The binder covers a surface of a resolvase/invertase-type recombinase catalytic domain from Kribbella, where hydrophobic helical side chains lie among loops and polar residues. Structures here are computed, and every verdict on binding comes from a prediction, not a measurement.

Target: MNPADDLDEELFDDVTRPLLVGYIRRGLLSTEDEIAELETDMAVFARLEGYSMGYTYVEYSERTSAALEALVASIGNQENVAVVIPSPLHFLSTAGPLNLRQAFEQATGARVHLLAL

Starting nanobody: DVQLVESGGGLVQPGGSLRLSCAYSGSISSINIMDWYRQAPGKERELVAGIFLQESAPADSTNYADSVKGRFTISRDSAKNTVYLQMNSLKPEDTAVYYCNAIIWDLGSDEEYWGQGTQVTVSS

Predicted structure:
Amino acid sequence: MNPADDLDEELFDDVTRPLLVGYIRRGLLSTEDEIAELETDMAVFARLEGYSMGYTYVEYSERTSAALEALVASIGNQENVAVVIPSPLHFLSTAGPLNLRQAFEQATGARVHLLAL
Amino acid sequence: DVQLVESGGGLVQPGGSLRLSCAYSGSISSINIMDWYRQAPGKERELVAGIFLQESAPADSTNYADSVKGRFTISRDSAKNTVYLQMNSLKPEDTAVYYCNAIIWDLGSDEEYWGQGTQVTVSS
């Protein structure tokens, strides 16, 4: 395997590859160090699934959605943007019956991927 | 105690235009998502357009069904608490009851609301 030849062109982010952005609710994590671990996992997911990895938005507040709003603004009306979250809990309000992942996808056009099942 | 009122439906010839409105009111802290759905007789309800409403950001995010892309535009006027669906180049296939849907996305809870619908008929 010659990784230098095969990887040089594929290591360069291709602007035609769809963009993947991350979203993490800090309140669901035990430590701040888990953010860096999740960002690494998200970057691996992006490479394996054919995305260019973009910014990861971290929601520090348990009562507001400022980071989610910033993520949505970064999507705008672009057609080739997807979102990755660590697990469904990062997009859930509590015990409500709504599929907020689906609602987000329908409102923005951005697919929402789960990092772990 | 959240109310959605659709208006702007009617009869129009093919190639014509209509603008639907969805006004929202009631005990609302904020609405995050507004969608337009439609249901033709004998068919399933389908998404037409969606908008993620931004409280502080300069631009909302929008999405459209492939069948209406380029012909329909979803927008909002936050001063009037209203979301619009501008429908241009209308076709007989656009004939349906159009429903407004709103989702309040609070990280502690969520709520979904529907309007009663407005009829759009595209016919010669």

Numbering runs sequentially along each chain, without an antibody scheme. At the start, the binder's CDR2 meets target E69 and V72, its CDR3 reaches target L98 and L100, and its framework hydrogen-bonds to target N77 and Q106. Each step makes substitutions in the reference, the best design so far.

What follows from I to R at position 31 and Q to V at position 54?

Result: The variant comes out far behind in the prediction, with no reliable pose. In CDR1, I31 has no steady contact; in CDR2, Q54 hydrogen-bonds to target E69's backbone and touches V72. Valine cannot make that bond, but this step cannot apportion blame.

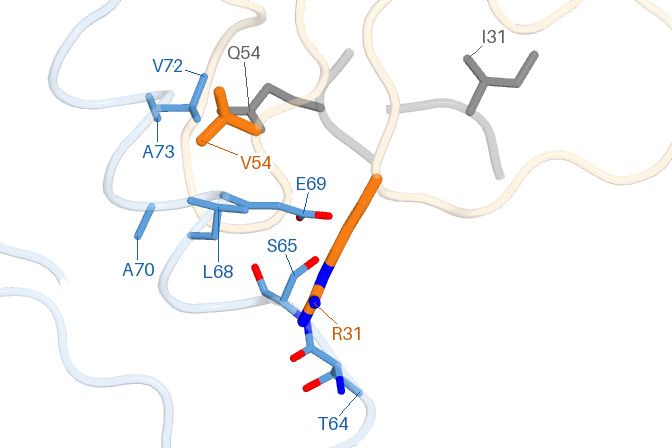
Q to V at 54 and I to R at 31, overlaid on the reference pose near target E69 and V72, with old side chains gray, new orange and target blue. Dashes in these pictures mark polar contacts in a single prediction; the text follows the consensus of the predictions, so the two can differ.

How about F to P at position 52 with S to G at position 109?

Result: The prediction puts it far behind, without a dependable pose. F52 rests against target L68, V72, F104 and T108, while S109 only grazes the target. Losing the ring from that hydrophobic patch is the likelier cost.

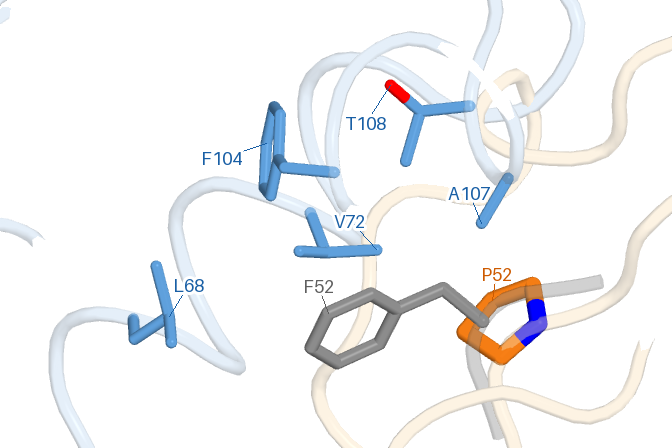
F to P at 52, overlaid near target L68, V72 and F104.

What of S to D at position 56 and D to S at position 110?

Result: This pair lands far behind, and its pose is uncertain. CDR3's D110 hydrogen-bonds to target S93 and lies against L98 and L100. Serine may not reach, and D56 could bring negative charge near target E69.

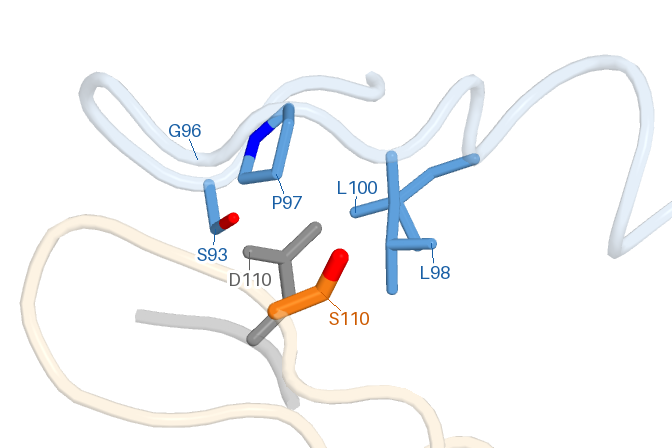
D to S at 110, overlaid near target S93, L98 and L100.

Suppose we take F to Y at position 52 and D to E at position 110?

Result: Far behind in the prediction, with no trustworthy pose. Both look conservative, yet an added hydroxyl may sit poorly by target V72 and F104, and a longer acid may not fit D110's site.

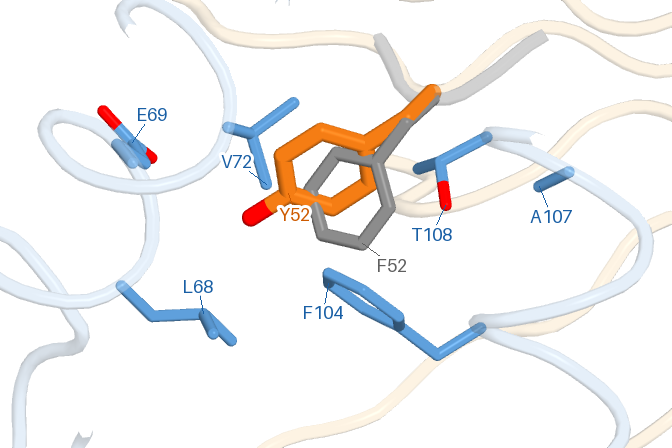
F to Y at 52, overlaid near target L68, V72 and F104.

What happens with I to L at position 51 and Q to V at position 54?

Result: The design comes out ahead in the prediction and becomes the reference. Either residue at 51 just brushes target A107. V54 gives up the E69 hydrogen bond but stays against target V72, plausibly a good nonpolar match. In hindsight, R31 looks the likelier trouble in the first step.

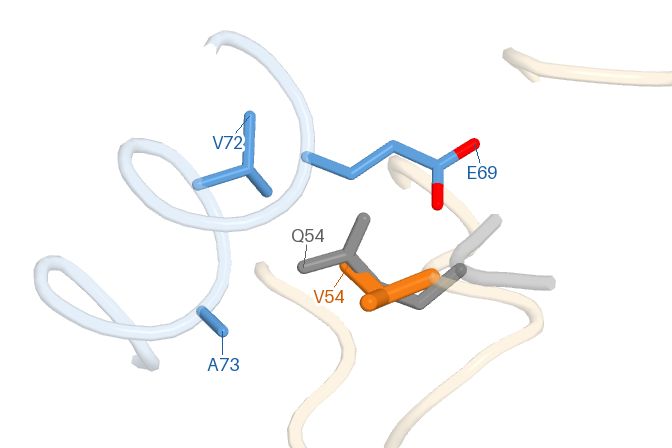
Q to V at 54, beside target E69, V72 and A73.

And V to F at position 54 with I to G at position 103?

Result: It falls far behind, with no settled pose. Phenylalanine may crowd target V72, while glycine removes the CDR3 side chain that touches target L98.

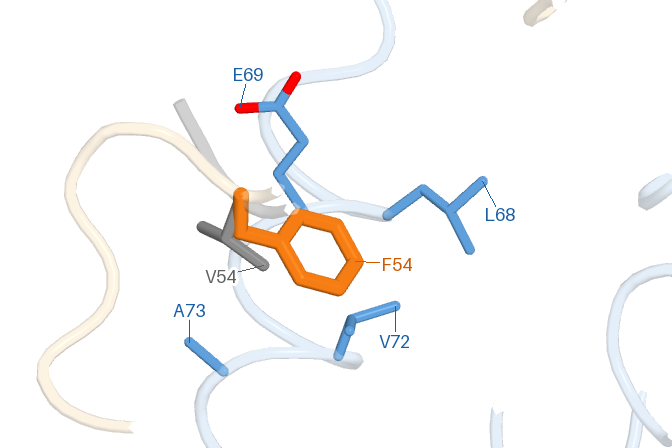
V to F at 54, overlaid near target E69, V72 and A73.

Where do S to D at position 56 and I to L at position 103 lead?

Result: The variant comes out behind. L103 keeps target L98 and adds L100, and binder L107 and D110 gain contacts. However, position 56 loses its faint touch on target E69, perhaps through repulsion, and binder A59 leaves target A73. New contacts need not mean a better design.

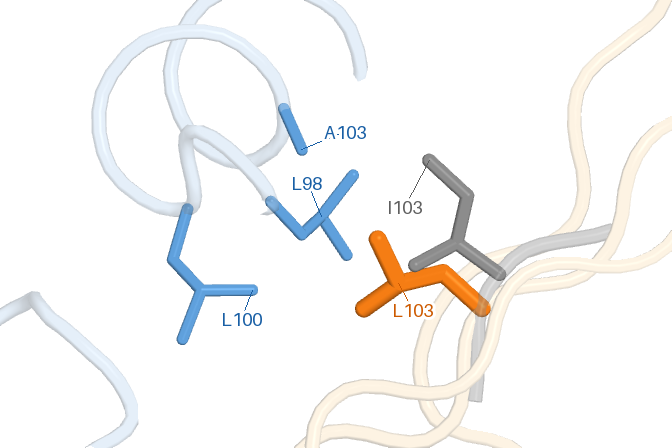
I to L at 103, beside target L98, L100 and A103.

What about N to D at position 32 and I to W at position 33?

Result: In the prediction this finishes far behind, lacking a credible pose. I33 fits against target A103 and A107, where tryptophan may be too bulky. N32 skims target E69, an unpromising neighbour for an acid.

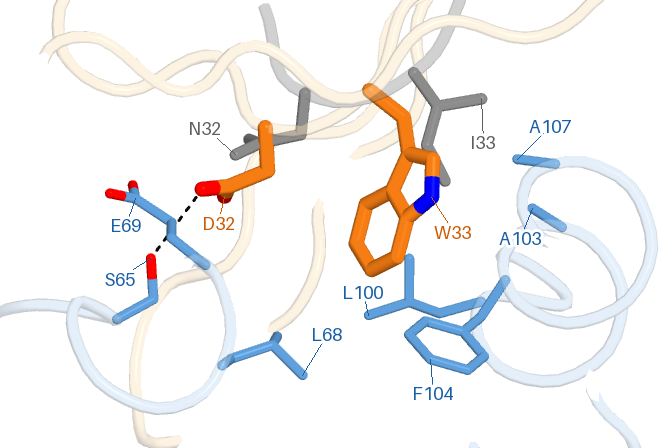
I to W at 33 and N to D at 32, near target E69, A103 and A107.

How do I to T at position 103 and L to A at position 107 fare?

Result: They come out behind. T103 still meets target L98, but A107 loses the leucine's contacts, here with target R25 and E59. Binder E55 also nears the like-charged target E69. Reduced hydrophobic contact may explain the drop.

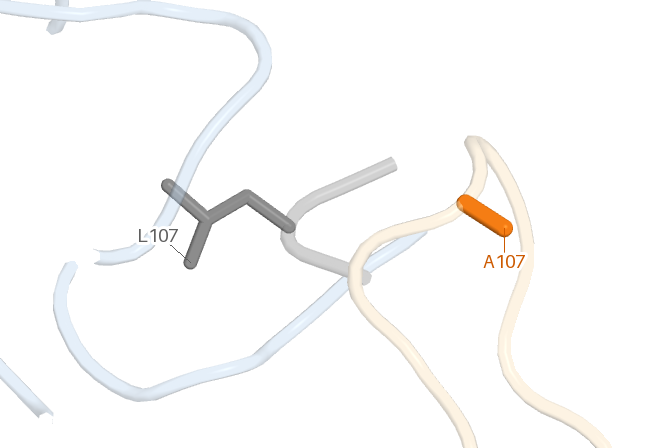
L to A at 107, with the old binder overlaid on the new pose and no target residue close enough to draw.

What comes of F to S at position 52 and D to E at position 110?

Result: The prediction leaves it far behind and yields no firm pose. Serine cannot cover target V72, F104 and T108 as a ring does, and glutamate may disturb the fit against target G96, L98 and L100.

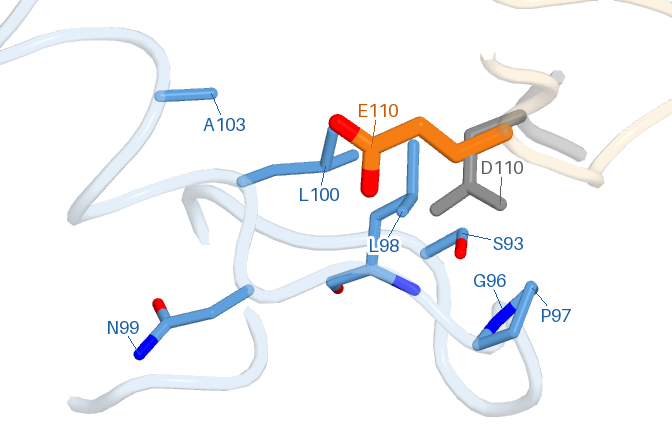
D to E at 110, overlaid near target G96, L98 and L100.

What do P to D at position 58 and G to E at position 108 do?

Result: This variant comes out ahead in the prediction and is the new reference. Position 58 has no steady contact before or after. G108 grazes target S93; E108 also brushes E62, A95 and G96. Such light contacts do not explain the gain, and neither substitution is tested alone.

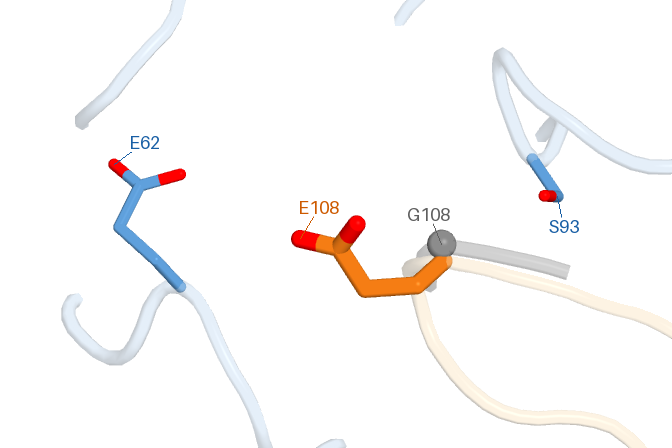
G to E at 108, beside target E62 and S93.

How does the design respond to L to E at position 107 and E to I at position 112?

Result: It ends up far behind. L107 lies against target E62 and T64, whereas E107 hardly touches the target, possibly repelled by E62. I112 also loses the glutamate's contact with target L98.

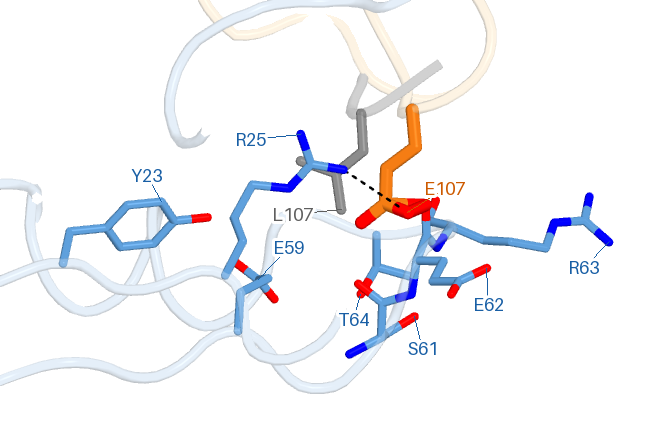
L to E at 107, near target E62, R63 and T64.

What if we make I to F at position 33 and D to G at position 110?

Result: Far behind in the prediction. F33 adds target F104, and binder F52 and W105 gain contacts. But G110 trades the hold on target G96, L98 and L100 for a backbone hydrogen bond to S93, while binder E112 leaves L98 and binder S61 loses packing against G76. Those losses may outweigh the gains.

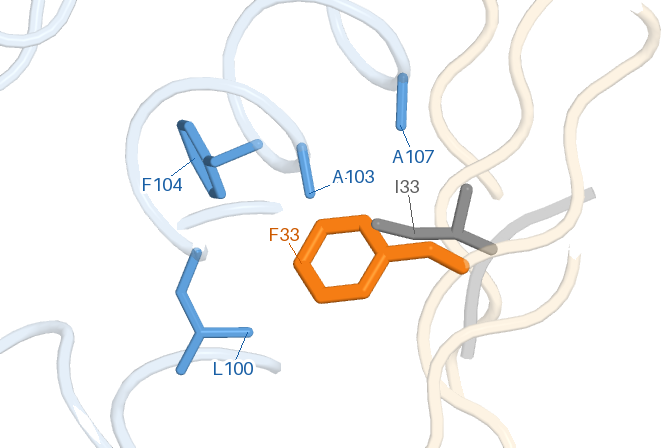
I to F at 33, beside target A103, F104 and A107.

Now, F to Y at position 52 with V to N at position 54?

Result: The pair trails far behind, with no convincing pose. Both put polar groups where nonpolar side chains meet target V72, which probably suits that patch badly.

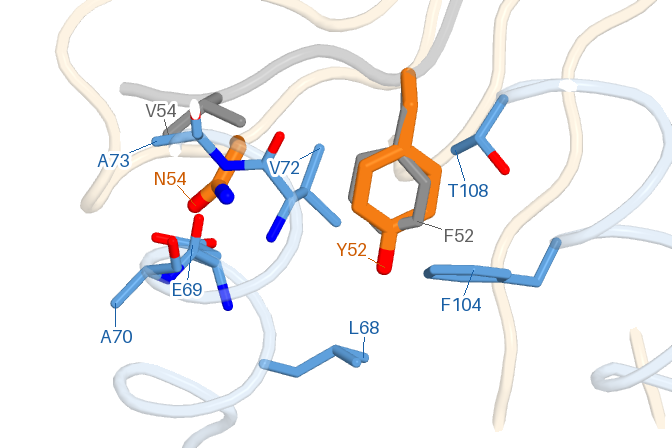
F to Y at 52 and V to N at 54, overlaid near target V72 and F104.

And F to Y at position 52 with V to R at position 54?

Result: This too comes out far behind, its pose unresolved. Arginine might pair with target E69, but it replaces a compact contact with V72. Every variant carrying Y52 fares poorly, though always alongside another substitution.

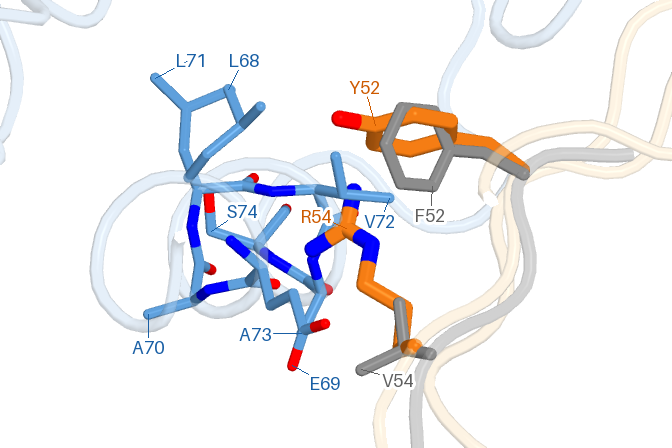
F to Y at 52 and V to R at 54, overlaid near target E69 and V72.

What is the effect of L to T at position 107 and D to L at position 110?

Result: The prediction places it far behind. T107 only skims target E62, R63 and T64. L110 touches target S93, L98 and L100, but cannot make aspartate's hydrogen bond to the L98 backbone. Either loss could matter.

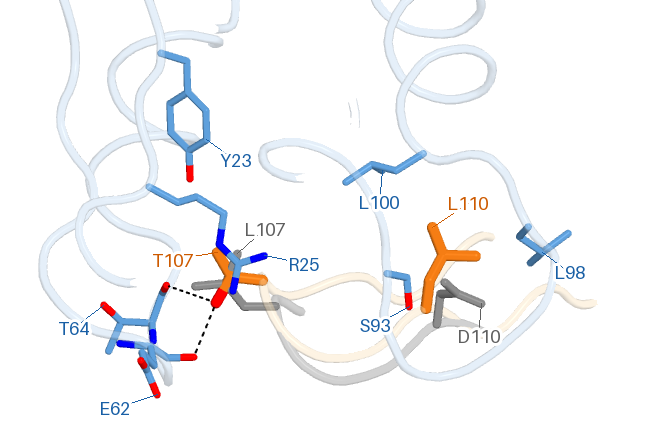
L to T at 107 and D to L at 110, near target E62, T64, L98 and L100.

The best design carries L51, V54, D58 and E108. It comes out far ahead of the start in the prediction, with a moderately confident interface.

Final nanobody: DVQLVESGGGLVQPGGSLRLSCAYSGSISSINIMDWYRQAPGKERELVAGLFLVESADADSTNYADSVKGRFTISRDSAKNTVYLQMNSLKPEDTAVYYCNAIIWDLESDEEYWGQGTQVTVSS

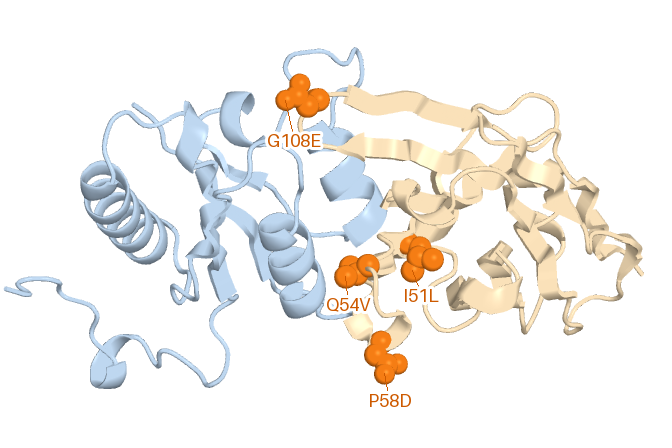
The final complex, target pale blue and binder pale orange, with side chains that differ from the start as orange spheres.

What, then, does this target want? The predictions favor hydrophobic cover for its helices: binder F52 on target V72, F104 and T108, compact V54 on V72, and I33 on A103 and A107. In CDR3 they favor I103 against target L98, L107 against E62 and T64, and the short acid D110 bonding to the L98 backbone. Binder W105, against target L68, F91 and L100, and the framework's hydrogen bonds to target G76, N77 and Q106 also carry the interface, though no step tests them.

Since substitutions always come in pairs, the cautions are inferences: avoid replacing F52 or D110, even conservatively, enlarging positions 33 or 54, shortening L107, or adding acids near target E69 at positions 32 and 56.